The target is a nucleotide excision repair endonuclease from Verrucomicrobiota, possibly a single domain of it: MRSVQWWFWPHPRPLVDRFGPEFFRQLPAGPGIYLLCGPAEGVLYVGKAKNLRRRLSSYRVANPDRFPRRIIRLLCRVTRIEWDECADEAAAAYREEMLIAVLQPRFNSAGNVWPKRL

Its site combines arginine-rich helices with a loop rich in aromatic residues.

The starting design is an 81-residue minibinder: QDYYLEYVSPAGRFRLVLDARGYDPDEDPTDVIIDITLTDADGNTTTRRFEASSTAEADRLFLDTLDLIEALYEALLAAEQ

A model of the two together, with the target as the first chain:
């Protein structure tokens, strides 16, 4: 019997494929900001969370029923994730705004094109 | 407020559903119920229910049940081949 067979996963799991399933368990469970980074060291997206572990865990399955195609494409391009804890949600919001203004990440856009709730 | 995940096998012979109620990435969950339901080719269903009553337990349970449904899918898909 062949020991290798490609499983047809119904939805992509790019962060699991890149970082492993245990990646999410080591994230801090408090407020903060995160940077989704792609090839060539580019920061593709800056986000904030009330709980970094919970927010990033919600990206574990790139389900097209939950996410727009643009977000699926972002997740598939991520090669590195950076994060930093903040004292509270207000600090995270301020820092997110500042980083977006300075870095101008290509996947952040004006308005609420990203789901605020997952 | 809910997380829903559905895996239908390529041959259509089984369906796995994870339904997490009370789990919202933007809130601190206080009571979370996660059901994993298998539907076989004959339409028979089997559901396993998991519950959490604290935020830390809910976060752990969410990841544990995602690991479980993925392992179940792989095992059932292999048996379907």
């Amino acid at each position: 019997m062949r020991s290798v067979q490609w499983w047809f996963w119904p939805h992509p799991r790019p962060l699991v494929d890149r970082f492993g399933p245990e990646f999410f368990r080591q994230l801090p469970a408090g407020p903060g900001i995160y940077l989704l980074c792609g090839p060539a060291e580019g920061v593709l997206y800056v986000g904030k969370a009330k709980n970094l572990r919970r927010r990033l865990s919600s990206y574990r399955v790139a389900n097209p029923d939950r996410f727009p195609r643009r977000i699926i494409r972002l997740l598939c391009r991520v090669t590195r994730i950076e994060w930093d804890e903040c004292a509270d949600e207000a600090a995270a919001a301020y820092r997110e705004e500042m980083l977006i203004a300075v870095l101008q990440p290509r996947f952040n856009s004006a308005g609420n094109v990203w789901p605020k709730r997952l | 407020q809910d997380y829903y995940l559905e895996y239908v096998s390529p041959a259509g012979r089984f369906r796995l559903v994870l339904d997490a109620r009370g789990y919202d990435p933007d809130e601190d969950p206080t009571d979370v119920i996660i059901d994993i339901t298998l539907t076989d080719a004959d339409g028979n269903t089997t559901t396993r229910r998991f519950e959490a009553s604290s935020t830390a337990e809910a976060d752990r349970l969410f990841l544990d049940t995602l690991d479980l449904i993925e392992a179940l899918y792989e095992a059932l898909l292999a048996a379907e081949q």

All structures and binding effects here come from evaluating computer-modelled interfaces, not from measurement. Each variant is built on and compared with the reference, the best design so far.

Would Y3G+D64S+L66W+A78G strengthen the binder's grip? Tyr3 rests on target Arg66, Asp64 pairs with target Arg25, Leu66 lies against target Arg60, and Ala78 has no steady contact. No, the predicted grip is far weaker, and no reliable complex emerges. A lost salt bridge, crowding or destabilizing glycines could each be responsible.

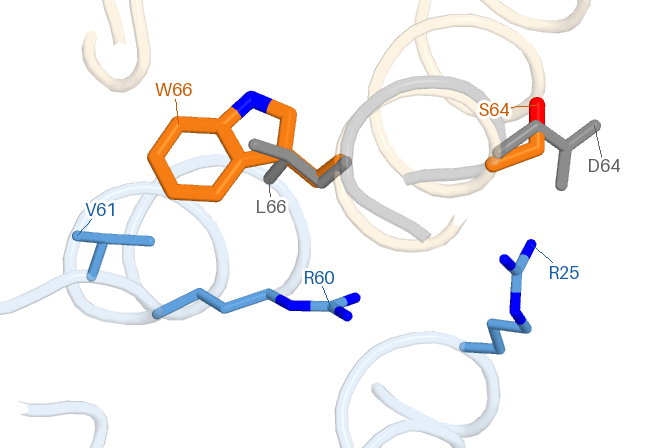
L66W and D64S are overlaid on the reference pose near target Arg25 and Arg60, with old side chains gray, new ones orange and target residues blue. Dashes in these pictures mark polar contacts in a single prediction; only those that persist from model to model count as bonds in the text.

Suppose E6L+D26E+D28Q+F62M were introduced: what would happen? Glu6 grazes target Pro10 and His11, Asp26 pairs with target Arg55, Asp28 with target Lys50 and Arg54, and Phe62 touches target Ser57. Binding is predicted to weaken. Glu26 keeps its salt bridge, but Gln28 trades its charge pairs for a hydrogen bond to target Lys50's backbone, and Met62 loses steady contact. These losses may outweigh new packing on target Phe8 and Trp9.

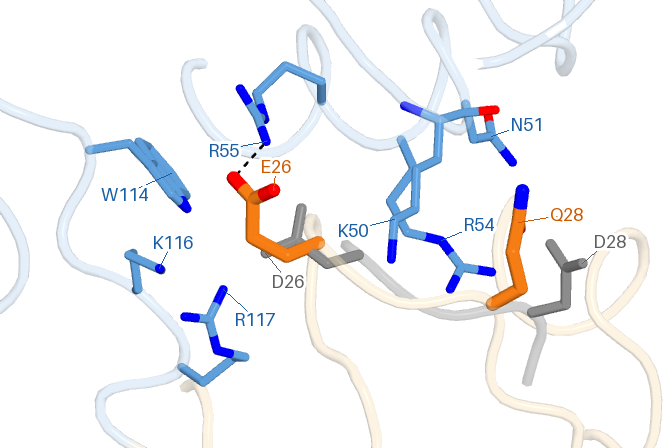
D26E and D28Q appear with target Lys50, Arg54 and Arg55.

Does Y7F+R60W+L63M+E70Q reduce affinity? Tyr7 touches target Pro10, binder Arg60 grazes target Arg25, and Leu63 meets target Phe24 and Arg25. Glu70 lies against target Trp9 and pairs with target Arg13 and Arg60. Yes, predicted affinity falls sharply, leaving the binder's placement uncertain. Neutralizing Glu70 is one plausible cause among several.

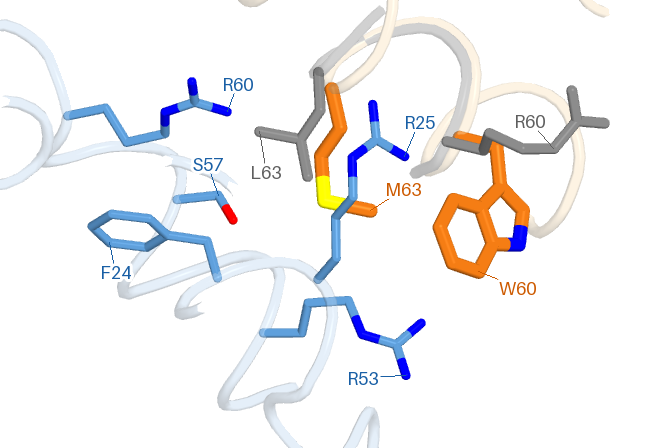
L63M and R60W appear with target Phe24, Arg25 and Ser57.

Is I33T, at a strand position with no steady target contact, an improvement on the reference? No, the two are predicted to be roughly equal. Thr33 also stays off the target, which probably explains the indifference.

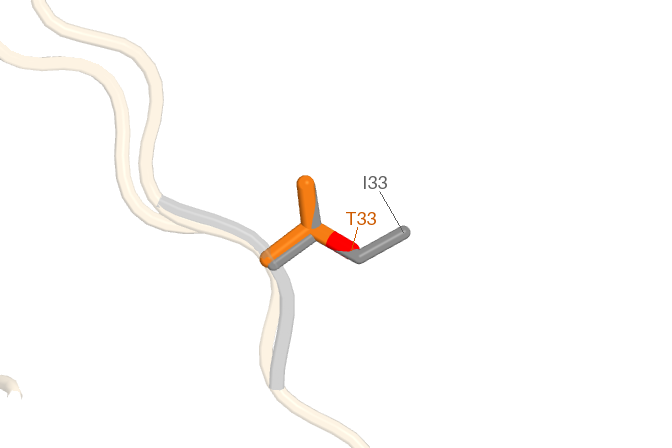
I33T is shown with no target residue close enough to draw.

If Q1W were made at the binder's tip, where Gln1 has no lasting partner, would binding suffer? No, it is predicted to hold steady. Trp1 leans on target Arg66 and binder Tyr4 gains a backbone hydrogen bond to target Asn63, but these contacts bring no evident benefit, and the swap is dropped.

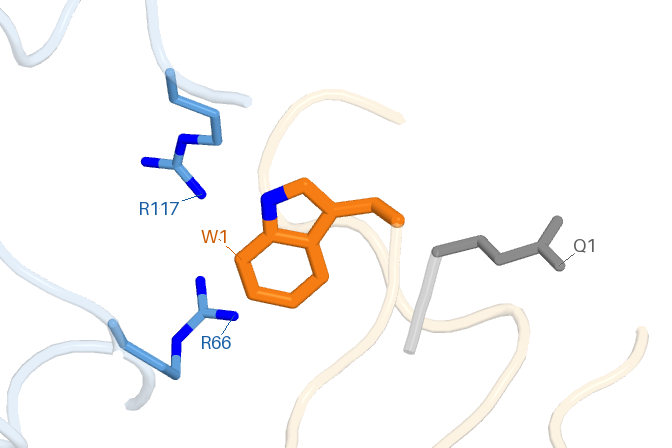
Q1W appears with target Arg66 and Arg117.

Does E74W, replacing a glutamate that rests on target Trp9, damage binding? It does: predicted binding suffers, and the complex cannot be placed reliably. An aromatic partner might seem to suit tryptophan, but the added bulk may not fit.

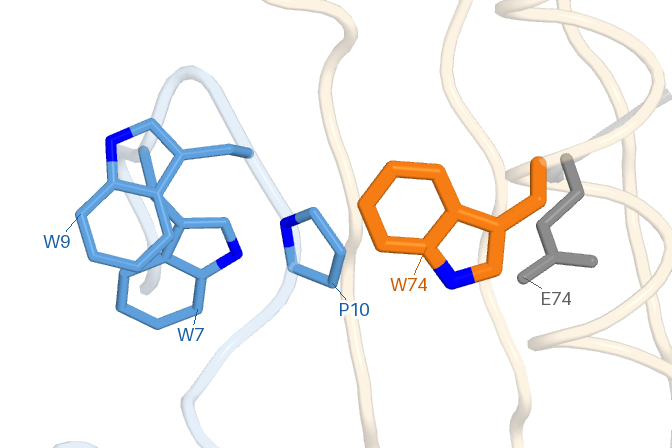
E74W appears with target Trp7, Trp9 and Pro10.

Would L5R+D26W+D59E+Y73F tighten the grip? Leu5 touches target Val61, Asp26 and Asp59 pair with target Arg55 and Arg54 respectively, and Tyr73 meets target Trp9 and Pro10. No, the modelled grip weakens greatly, with no dependable arrangement. Adding positive charge and removing an acid probably suits this basic surface poorly, though no swap is isolated.

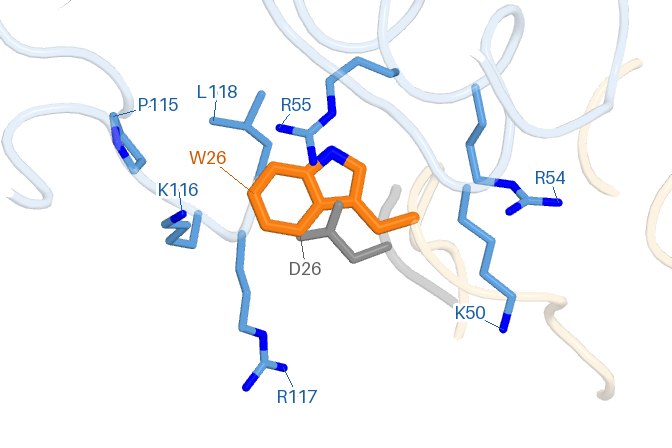
D26W is overlaid on the reference pose near target Lys50, Arg54 and Arg55.

Suppose the binder carried Q1D+Y23F+D28W+A56E: how would it fare? Tyr23 rests on target Arg54, Asp28 pairs with target Lys50 and Arg54, and Gln1 and Ala56 lack steady contacts. Binding is predicted to improve, and this variant becomes the reference.

Trp28 gives up the salt bridges, lies against target Lys50 and Asn51, and hydrogen-bonds to target Glu89. Glu56 pairs with target Arg53, Phe23 keeps the tyrosine's contact, and Asp1 stays free. The binder loop shifts too, with Pro25 moving from target Arg54 to Arg55. Broader packing and the new charge pair may both help, but the credit cannot be divided.

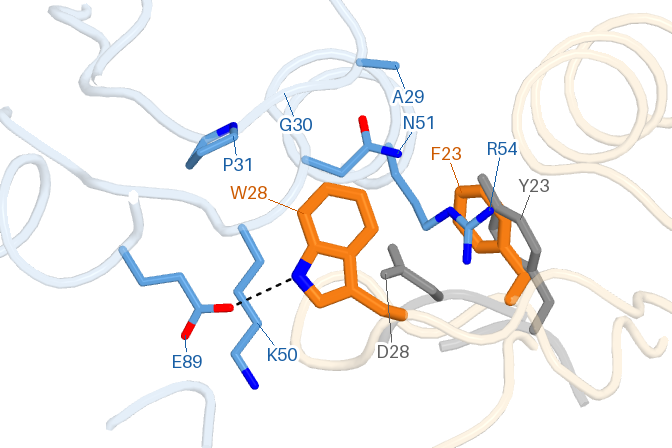
D28W and Y23F appear with target Lys50, Asn51, Arg54 and Glu89.

Does E6D+D59E+L63I+L77W lower affinity? Glu6 grazes target His11, Asp59 engages target Asn51, Arg53 and Arg54, Leu63 meets target Phe24 and Arg25, and Leu77 has no steady partner. Yes, computed affinity drops steeply, and the binding geometry is unresolved. Even conservative swaps at binder positions 59 and 63 may disturb a close fit.

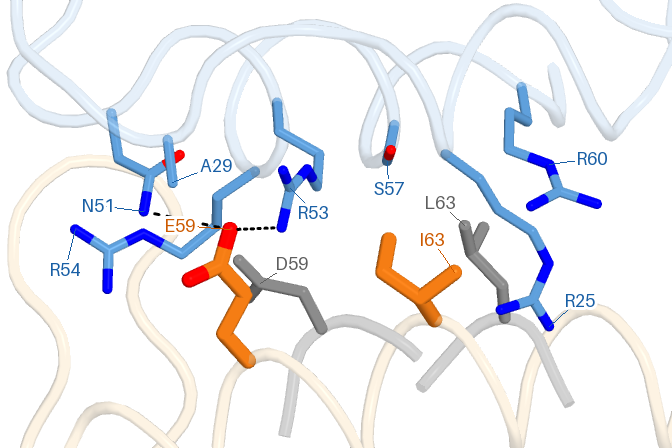
D59E and L63I appear with target Arg25, Asn51, Arg53 and Arg54.

Is L77M, changing only that unengaged leucine, an improvement on the reference? Yes, a predicted improvement, and it is carried forward. Met77 now reaches target Trp6 and Trp7. Its longer, flexible side chain probably settles against aromatic rings that branched leucine cannot comfortably reach.

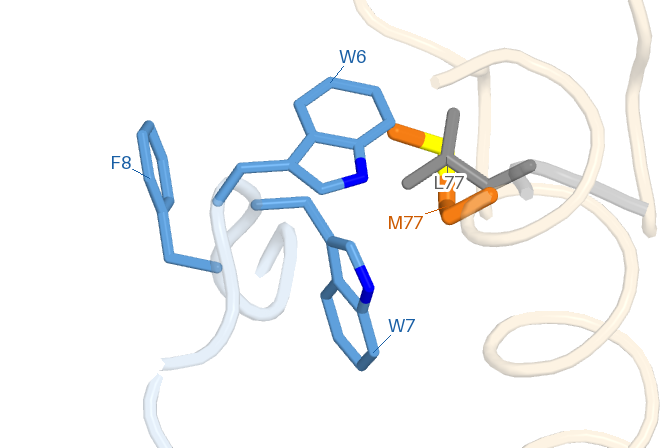
L77M appears with target Trp6, Trp7 and Phe8.

If Y7F were made, where Tyr7 now touches target Trp9, Pro10 and His11, would binding suffer? Yes, predicted binding suffers badly. Phe7 loses target Trp9, while binder Tyr73 and Met77 both lose target Trp7. Only a hydroxyl is removed, so it may help seat the whole aromatic patch.

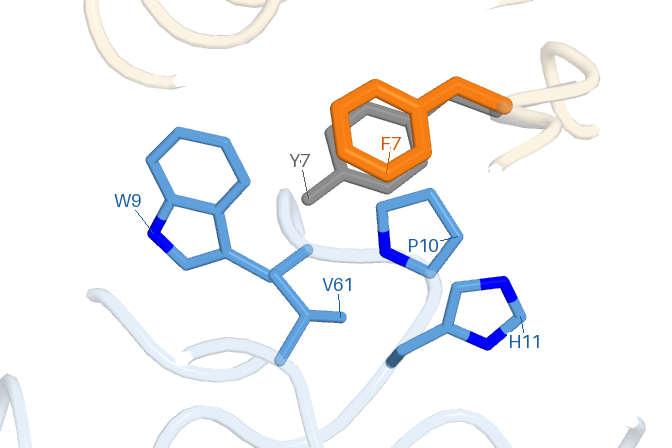
Y7F appears with target Trp9, Pro10 and His11.

Does E70D harm binding, given that Glu70 lies against target Trp9 and Arg13 and forms salt bridges with target Arg13 and Arg60? It does: modelled binding declines. Asp70 keeps the bridges but loses its packing against Arg13, and binder Tyr7 slips off target Trp9. Length seems to matter alongside charge.

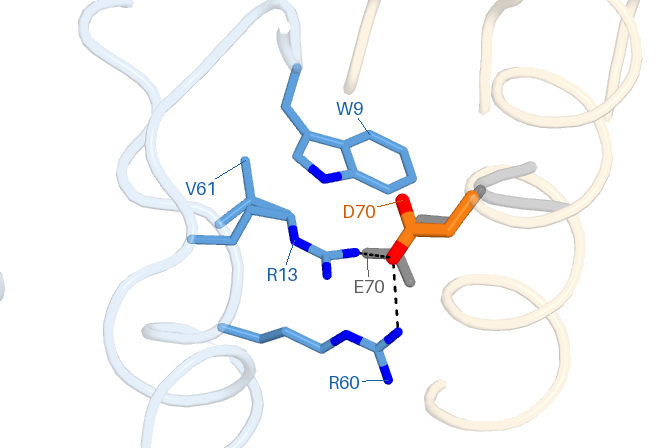
E70D appears with target Trp9, Arg13 and Arg60.

Would L63Y strengthen the hold where Leu63 sits among target Phe24, Arg25 and Ser57? No, the predicted hold is much weaker, and no trustworthy complex forms. A space that suits leucine is probably too tight for a rigid ring with a polar tip.

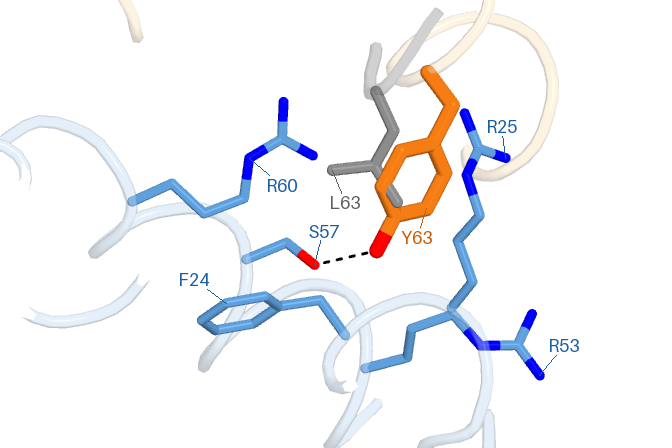
L63Y appears with target Phe24, Arg25 and Ser57.

Suppose F23I+D26F+E74W+E80D were introduced: what follows? Phe23 touches target Arg54, Ser58 and Arg66, and Asp26 engages target Lys50 and Arg55. Glu74 rests on target Trp7 and Trp9, and Glu80 on target Trp6. Binding is expected to weaken greatly, and the new contacts cannot be read reliably. E74W is unfavorable alone in the starting design, and losing Asp26's salt bridge may add to the cost.

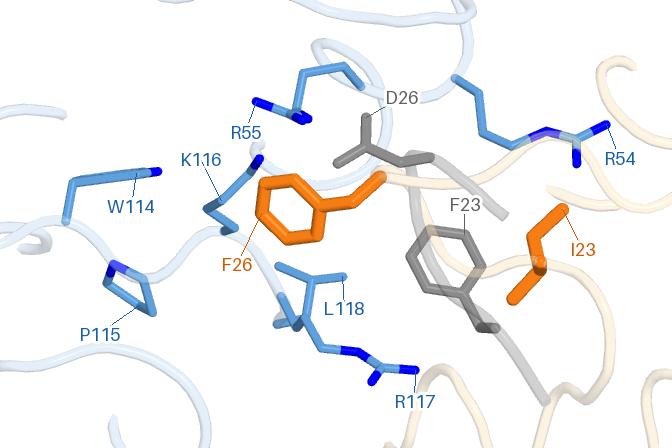
D26F and F23I appear with target Arg54 and Arg55.

Does Y73F reduce affinity, where Tyr73 meets target Trp7, Trp9 and Pro10? Yes, predicted affinity falls. Phe73 keeps those partners, and binder Pro25 even gains target Arg54, so the contacts do not explain the loss.

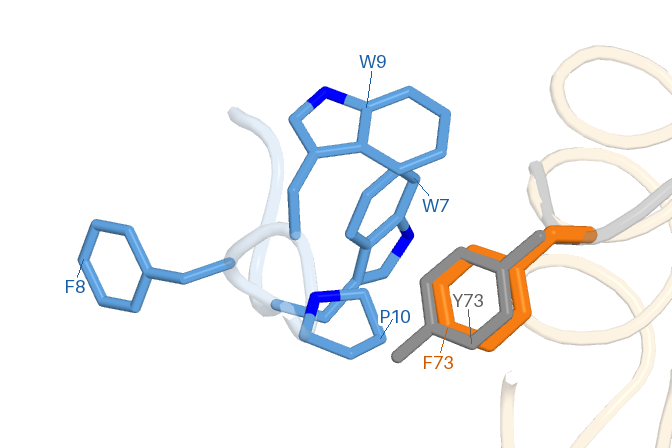
Y73F appears with target Trp7, Trp9 and Pro10.

Is P25K, replacing a proline that rests on target Arg55, an advance on the reference? No, it is predicted to be a large step backward. Lys25 finds no steady partner, and binder Tyr3, Tyr7 and Met77 lose target Arg66, Trp9 and Trp6 respectively, although Tyr3 picks up target Leu118. A looser loop or repulsion from the arginines may shift the whole binder.

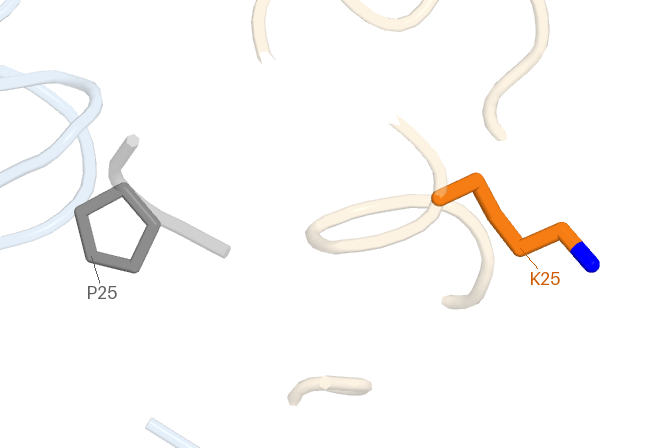
P25K is shown with the old binder overlaid on the new pose and no target residue close enough to draw.

If D59E were made, where Asp59 hydrogen-bonds to target Asn51 and pairs with target Arg54, would binding suffer? Yes, computed binding suffers severely, with no settled placement. The charge is unchanged, so the extra methylene probably pushes the carboxylate out of position. This may also contribute to the losses in both earlier variants containing D59E.

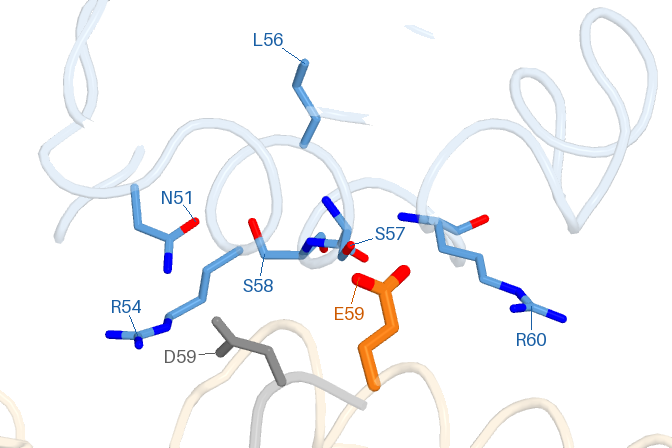
D59E is overlaid on the reference pose near target Asn51 and Arg54.

Does L66Y, at the leucine lying against target Arg60, damage binding? It does: predicted binding is far poorer, and the docking is uncertain. Crowding is a likely reason, consistent with the earlier variant that includes tryptophan here.

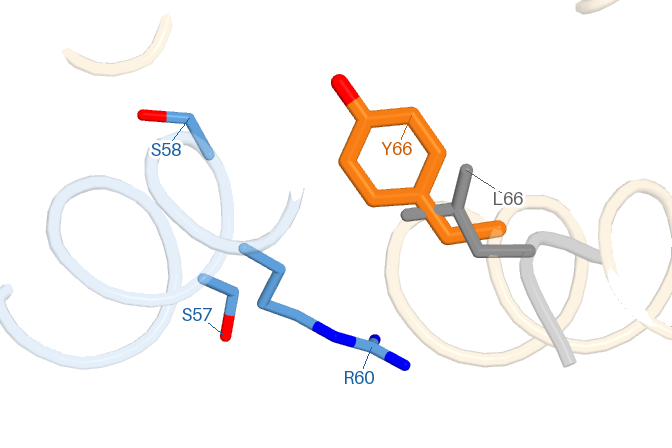
L66Y appears with target Ser57, Ser58 and Arg60.

The best design overall carries Q1D+Y23F+D28W+A56E+L77M and is predicted to bind far better than the start, with a confidently modelled interface: DDYYLEYVSPAGRFRLVLDARGFDPDEWPTDVIIDITLTDADGNTTTRRFEASSTEEADRLFLDTLDLIEALYEALMAAEQ

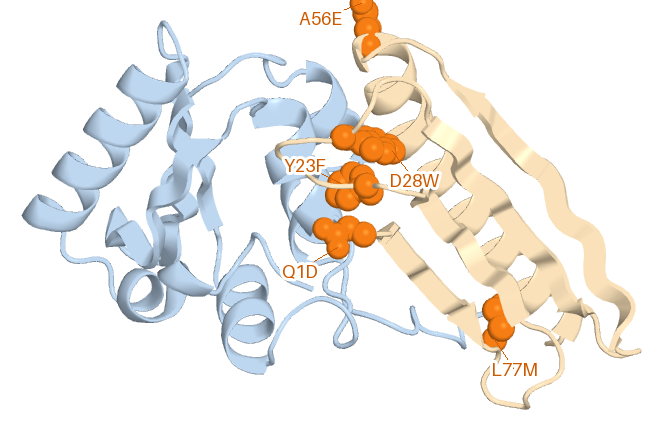
The final complex shows the target in pale blue and the binder in pale orange, with side chains that differ from the start as orange spheres.

What, then, does this target want? Along the binder helix, the predictions favor acids of particular lengths: short Asp59 for target Asn51 and Arg54, and longer Glu70 for target Arg13 and Arg60. Binder Asp64 and Asp67 add salt bridges to target Arg25, though neither is tested alone. Among these acids, leucines at 63 and 66 fit against target Phe24 and the arginine side chains.

At the target's tryptophan-rich loop, the predictions favor binder Tyr7 and Tyr73 with their hydroxyls intact, plus flexible Met77. In the binder loop, they favor Pro25 and an acid at 26 beside target Arg55. Binder Phe23 and Trp28 both end up against target Arg54, though their support comes only from a combined swap.

The changes to avoid, by these predictions, are bulky rings at binder positions 63, 66 and 74, lysine at 25, and seemingly mild swaps that resize the acids at 59 and 70 or strip the hydroxyl from Tyr7 or Tyr73.